Designing an antibody Fv against ribonuclease VapC

This site on ribonuclease VapC from Actinomycetes poses a mixed chemical problem. Hydrophobic side chains lie among charged ones on its helices and loops, so a binder must cover greasy surface without leaving buried polar groups unpaired.

Target sequence: MSRWYLDTSAALKLLVEEAESTALAQAIDDESPRLAASWLLETELRRASNRDPELTQHKVSEFLDGISLYEVPASLFREAGLLPGPNLRSLDALHLATAVRLGVDALVAYDLRLQSAARAVGVHVIAPA

Starting design: VH: QVQLQESGPGLVKPSETLSLTCTVSGFLAYLHRWHWVRQAPGKGLEWLGVISRNGKTGYNTPFTSRLTISVDTSKNQFSLKLSSVTAADTAVYYCARSMFGYFDHWGQGTLVTVSS VL: EIVLTQSPDFQSVTPKEKVTITCRASQSVRRSLHWYQQKPDQSPKLLIKHATKLESGIPSRFSGSGSGTDFTLTINSLEAEDAATYYCQQSVGYPFTFGQGTKLEIK

Predicted complex (target, then binder):
Amino acid sequence: MSRWYLDTSAALKLLVEEAESTALAQAIDDESPRLAASWLLETELRRASNRDPELTQHKVSEFLDGISLYEVPASLFREAGLLPGPNLRSLDALHLATAVRLGVDALVAYDLRLQSAARAVGVHVIAPA
Amino acid sequence: QVQLQESGPGLVKPSETLSLTCTVSGFLAYLHRWHWVRQAPGKGLEWLGVISRNGKTGYNTPFTSRLTISVDTSKNQFSLKLSSVTAADTAVYYCARSMFGYFDHWGQGTLVTVSS
Amino acid sequence: EIVLTQSPDFQSVTPKEKVTITCRASQSVRRSLHWYQQKPDQSPKLLIKHATKLESGIPSRFSGSGSGTDFTLTINSLEAEDAATYYCQQSVGYPFTFGQGTKLEIK
């Protein structure tokens, strides 16, 4: 069974209906992967609920029940800081470092900078649209 | 395209258990939620409960003591059992699917009559 | 539990008129409010999702508005095929609830 890592932008497309949501949901249904993320995703989604009237705390909780959440230990912070991509943001670097540590089969990401950095370190990127 | 189909007895005696199964074409995707909704003759829609692929349930408050929803992922089915039925439980029963809070697919509905 | 109250319960309408149906929630449902059409002996059909977004395949004469507690479904030029019962439904959390319904009939 494949393991796919979700960054926050990908997770939001499964919670708030956007242009790519149908294609992403279909890709997940077709492959039936185990969905993984770091505990950073929980914080990011719950904060997003405060800003988006279509996203409730109930939806976030229900979604996270289906996701394997992994800790970001201290050792990953150094690895995230050393990732390529001069414009890669720190939270995205932590997501990518977690995906690398987990040995995921794919990273689901829609941010071009995160996609570039992931490919540079040999992580397969998917962005169904 | 997903299709949902309700099945089960159309007649149930008072005090017995109403039992229905919803068969899903394709598979029970784990990002979706699987619901039972009913409609008594001439009345409005009433949400009964929900189940996830992982078996996690939520029930409408009046039904918490009588309602059991279960899932069988190997058969792509989820089921409803409503115990101790009375004539008030006579209704068309629908299964339905949601992902973003709205019901994007419904079964065609099955009438269950509670009568001696 | 969040109670959804629709108005009117029933309306007899003339073709080509503008029809407005309201749904009021007992507490904020933000934009997690959806509208369905149900014709006799049929399953409900989704019209509007997330208060304002028209579902694919639904005629553009249908529109929705509102957020929080007050919501409106509008049919801008009623057609004979629009005679049906209309329901609002909230999904801010479980239990999901429906309005009591609004029946539209053609004069």

HC and LC mark the binder's heavy and light chains, each numbered sequentially. All structures and binding effects here are computed, not measured, and may be mistaken.

1. Q: HC Y102, in CDR-H3, lies against target E17 and hydrogen-bonds to it. What does HC Y102->K do? A: Predicted affinity falls sharply, and the mutation is dropped. The candidate cannot be placed reliably, so its contacts are unknown. A complementary charge apparently cannot replace the ring and hydroxyl.

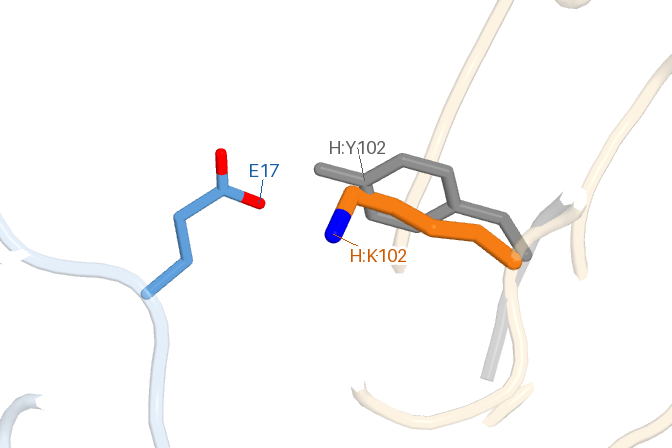
HC Y102->K near target E17, overlaid on the earlier pose, with the old side chain gray, the new one orange and the target blue. Only one of the repeated predictions is pictured each time, with dashes for its possible hydrogen bonds; the discussion ignores those that don't recur across predictions.

2. Q: LC S32, in CDR-L1, only grazes target E54 and T56. How does LC S32->V fare? A: There is a large rise in predicted affinity, making this the best design so far. Valine rests against both residues, probably filling space that serine leaves open, although LC V92 loses its packing with target T56.

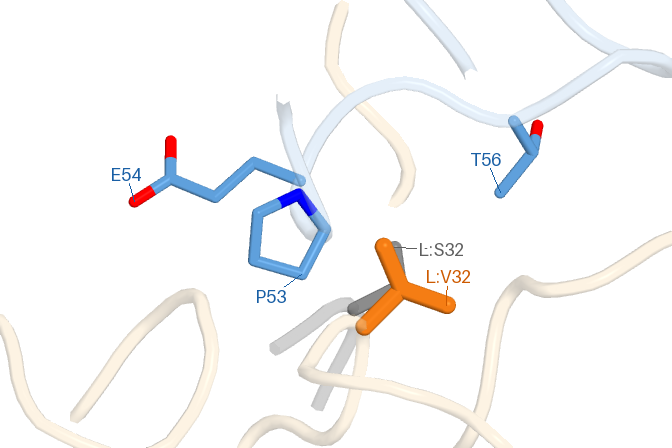
LC S32->V beside target P53, E54 and T56.

3. Q: LC R30, in CDR-L1, contacts target P53 and hydrogen-bonds to the backbone of target S49, D52 and L55. What follows from LC R30->V? A: Predicted affinity falls, so arginine stays. Valine still meets P53, but its side chain cannot donate hydrogen bonds, which likely explains the loss.

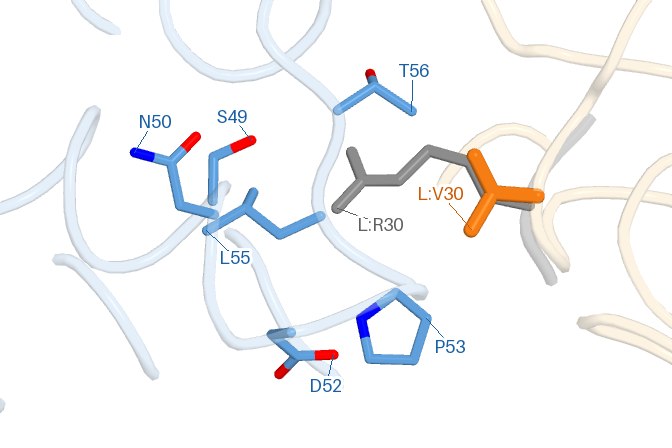
LC R30->V with target S49, D52, P53 and L55.

4. Q: In CDR-H3, HC F100 covers target L15, V16 and E17, while HC Y102 hydrogen-bonds to E17. What happens with HC F100->V plus HC Y102->N? A: Predicted affinity falls steeply, and neither is kept. Valine touches target L15 and K59, asparagine finds no lasting partner, and CDR-H1 contacts shift. The smaller side chains probably cover this patch poorly, though their effects cannot be separated.

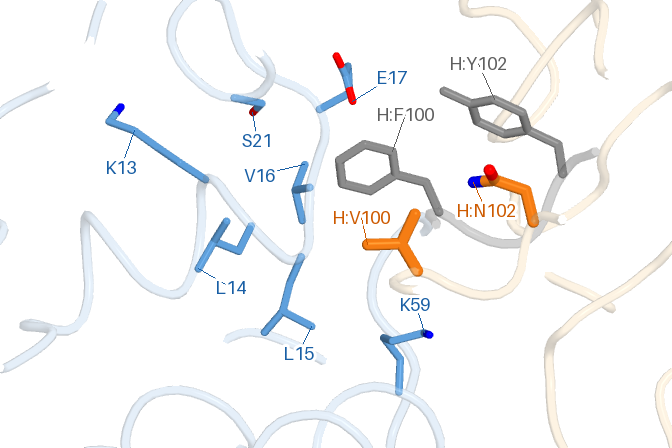
HC F100->V and HC Y102->N near target L15, V16, E17 and K59.

5. Q: HC F100 sits on target L15, V16 and E17, and LC Y94, in CDR-L3, touches target H58 and hydrogen-bonds to E62. What about HC F100->P with LC Y94->D? A: The pair is discarded after a large fall in predicted affinity. No dependable binding arrangement emerges. Proline may distort CDR-H3, and aspartate may repel target E62.

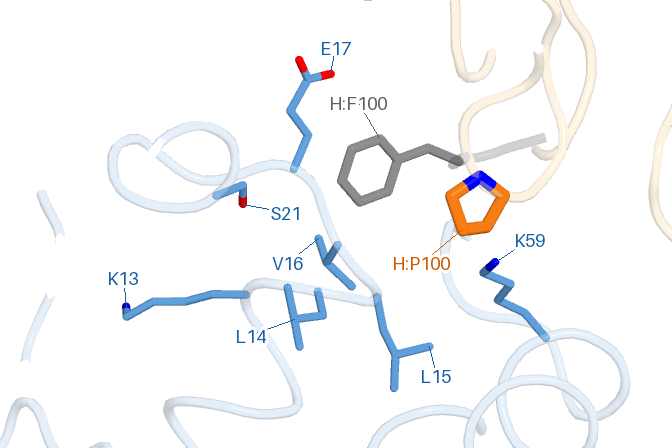
HC F100->P, superimposed on the earlier pose, near target L15, V16 and E17.

6. Q: LC R31, in CDR-L1, leans on target P53, and their backbones share a hydrogen bond. LC V92, in CDR-L3, skims target T56 and H58. What do LC R31->W and LC V92->K do together? A: Predicted affinity falls, and both are dropped. The binder sits differently, with tryptophan against target M1, P33 and R34 and lysine brushing target S32. The new placement seems less favorable, but neither mutation can be singled out.

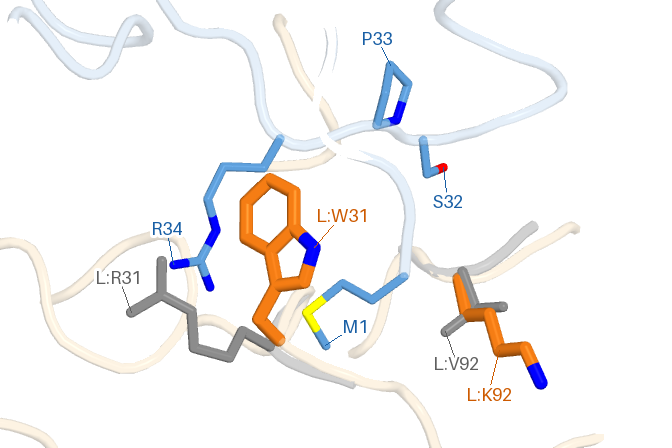
LC R31->W and LC V92->K near target M1, S32, P33 and R34, with the old binder overlaid on the new pose.

7. Q: HC L31, in CDR-H1, nestles among target L14, A25, I28 and F63, while LC V92 lightly meets target T56 and H58. How does HC L31->V with LC V92->F compare? A: This candidate's predicted affinity falls, so it is set aside. The new valine retains only target L14 and I28, and phenylalanine presses on target T56. Reduced helix coverage or awkward bulk in CDR-L3 could be responsible.

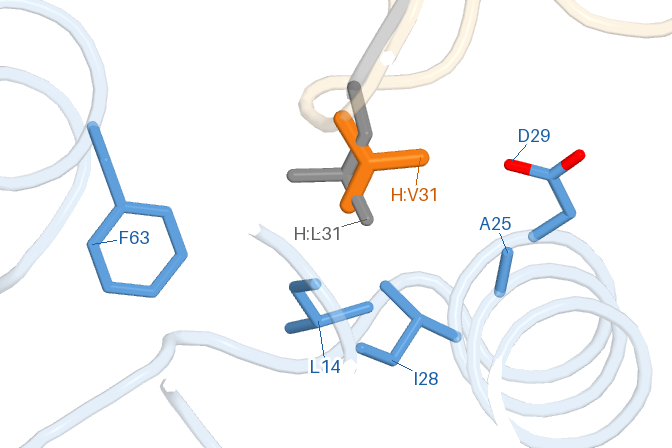
HC L31->V among target L14, A25, I28 and F63.

8. Q: LC R30 touches target P53 and bonds to the backbone of target S49, D52 and L55. What is the effect of LC R30->W? A: Predicted affinity falls, and arginine remains. Like valine, tryptophan preserves only the P53 contact, suggesting that bulk cannot substitute for well-placed hydrogen-bond donors.

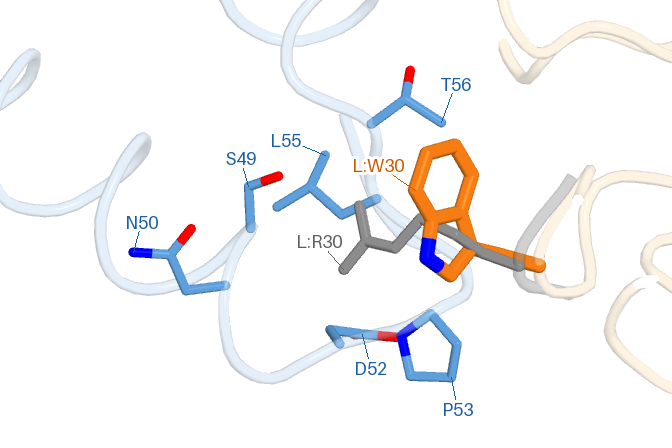
LC R30->W beside target S49, D52, P53 and L55.

9. Q: In CDR-H1, the backbone of HC Y30 hydrogen-bonds to target D29, and HC L31 contacts target L14, A25, I28 and F63. What comes of HC Y30->R plus HC L31->T? A: Predicted affinity rises, and both join LC V32 in the best design so far. Arginine lies along target I28 and L35 and hydrogen-bonds to the backbone of P33, while threonine keeps A25 and I28. Arginine's long stem and polar tip may suit this mixed surface, but this candidate does not isolate either mutation.

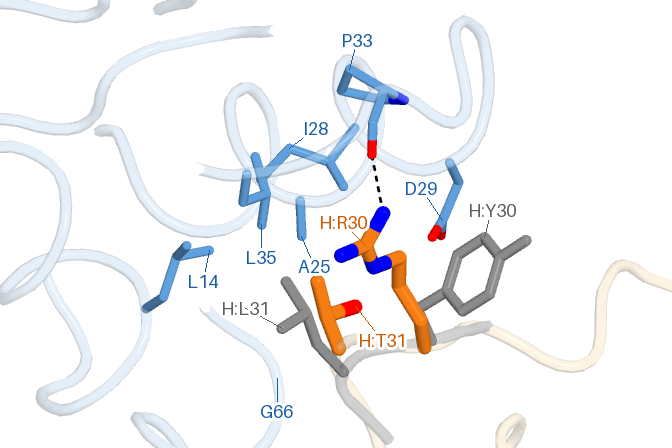
HC Y30->R and HC L31->T with target A25, I28, D29, P33 and L35.

10. Q: HC R30 engages target I28, P33 and L35, and LC V32 rests on target E54 and T56. Where do HC R30->S and LC V32->N lead? A: Predicted affinity holds about steady, and neither is adopted. Serine scarcely reaches target I28 and D29, whereas asparagine contacts target E54 and hydrogen-bonds to the backbone of P53. A gain may offset a loss, or both changes may matter little.

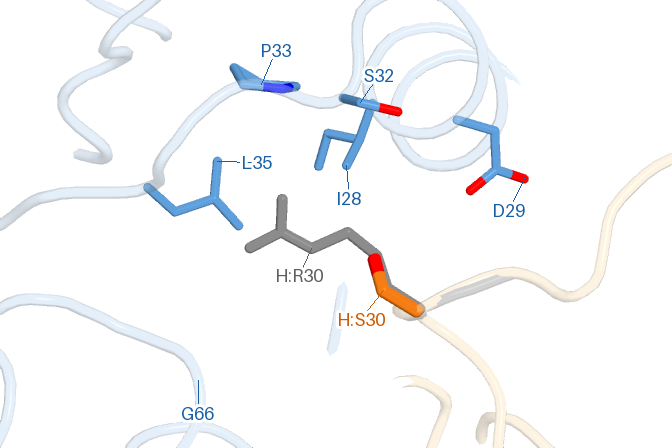
HC R30->S near target I28, D29, P33 and L35.

11. Q: HC R33, in CDR-H1, lies against target E62 in a salt bridge, and LC G93, in CDR-L3, grazes target H58. What results from HC R33->H with LC G93->L? A: Predicted affinity falls a long way, and the pair is rejected. Histidine hardly meets E62, and leucine only grazes H58. HC F100 gains contact with target L14, but HC M99 loses its backbone hydrogen bond to target K59. Losing the salt bridge to a shorter, mostly neutral residue is a plausible cause, though replacing glycine could also strain CDR-L3.

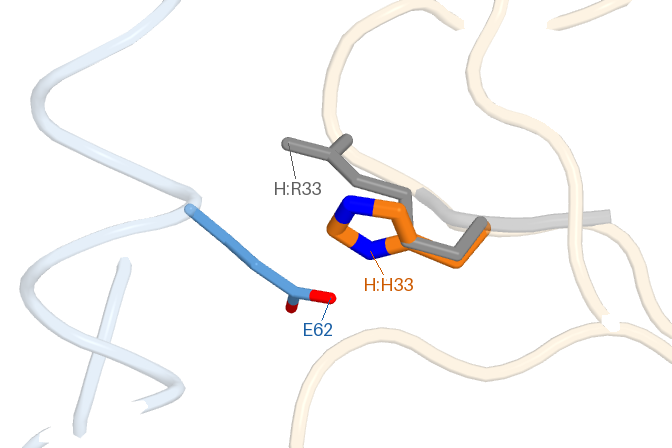
HC R33->H beside target E62.

12. Q: HC T31 touches target A25 and I28. What does the reversal HC T31->L do? A: Predicted affinity is essentially unchanged, so threonine stays. Leucine contacts target L14 and A25, and the HC R30 backbone gains a hydrogen bond to target D29. Since either residue serves, the rise in candidate 9 probably comes from HC Y30->R.

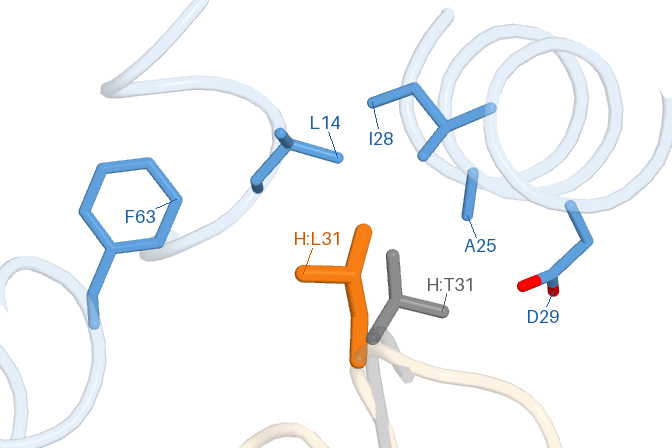
HC T31->L among target L14, A25, I28 and D29.

13. Q: HC H32, in CDR-H1, has no stable target contact, while LC R30 meets target P53 and bonds to the backbone of S49, D52 and L55. How do HC H32->R and LC R30->K fare? A: With both, predicted affinity rises, giving the best design so far. Lysine preserves all those loop contacts. The new arginine just brushes target A25 and D29, but HC A29 now touches D29 and HC T31 hydrogen-bonds to it through backbone and side chain. Added positive charge may draw CDR-H1 toward this aspartate, although lysine could also contribute.

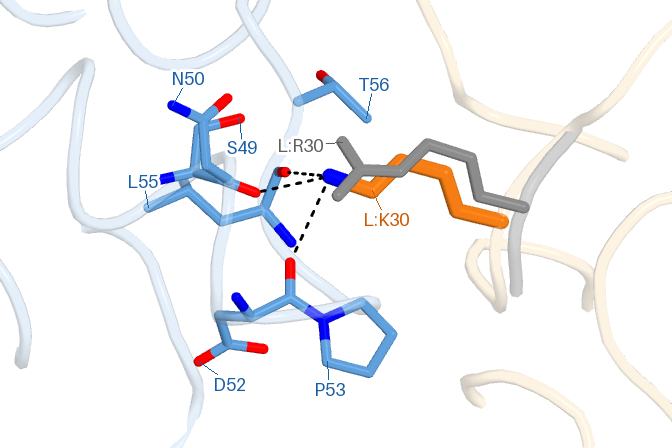
LC R30->K with target S49, D52, P53 and L55.

14. Q: HC F100 lies across target L15, V16 and E17. What happens with HC F100->I? A: Predicted affinity falls sharply, so phenylalanine is retained. Isoleucine keeps those partners and adds packing and a backbone hydrogen bond with target K59, yet neighboring HC M99 loses target L14 and A25. The flat ring may position CDR-H3 in a way that a branched side chain cannot.

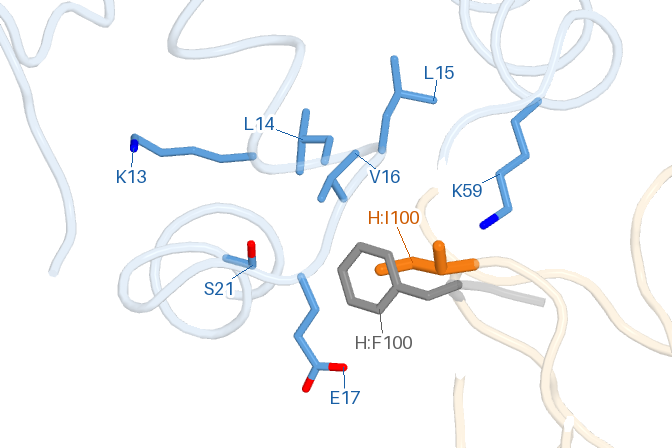
HC F100->I near target L14, L15, V16, E17 and K59.

The best design overall is candidate 13, with predicted affinity far above the start. It carries HC Y30->R, HC L31->T, HC H32->R, LC R30->K and LC S32->V, and its interface is modelled with confidence.

Final design: VH: QVQLQESGPGLVKPSETLSLTCTVSGFLARTRRWHWVRQAPGKGLEWLGVISRNGKTGYNTPFTSRLTISVDTSKNQFSLKLSSVTAADTAVYYCARSMFGYFDHWGQGTLVTVSS VL: EIVLTQSPDFQSVTPKEKVTITCRASQSVKRVLHWYQQKPDQSPKLLIKHATKLESGIPSRFSGSGSGTDFTLTINSLEAEDAATYYCQQSVGYPFTFGQGTKLEIK

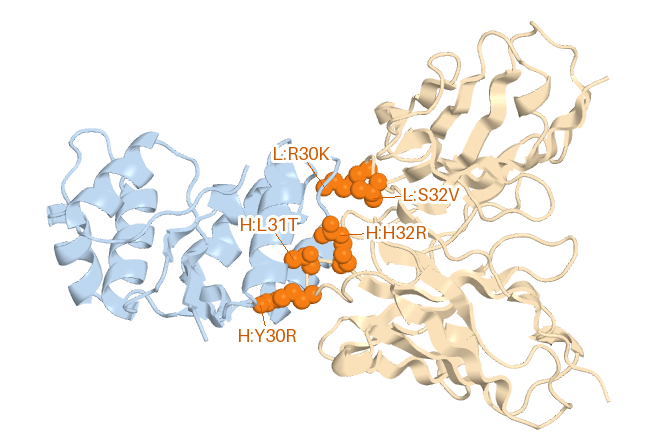
The final complex, with the target pale blue, the binder pale orange and side chains that differ from the start as orange spheres.

Against this target, the predictions favor hydrophobic packing surrounded by well-placed polar groups. In CDR-H3, that means aromatic HC F100 over target L15, V16 and E17, HC M99 against target L14 and A25, and HC Y102 bonded to target E17. In CDR-L1, they favor lysine or arginine at LC 30 to bond with the target's loop backbone, and valine over serine at LC 32. In CDR-H1, arginine appears preferable to tyrosine at HC 30, while HC 31 accepts threonine or leucine.

The modelled salt bridges pair HC R33, HC K56, LC K49 and LC K53 with target E62, D65, E17 and E54, respectively, though none is tested alone. The predictions argue against nonaromatic replacements at HC 100 and HC 102, hydrophobic residues at LC 30 and, less certainly, giving up the partners of target E62, HC R33 and LC Y94.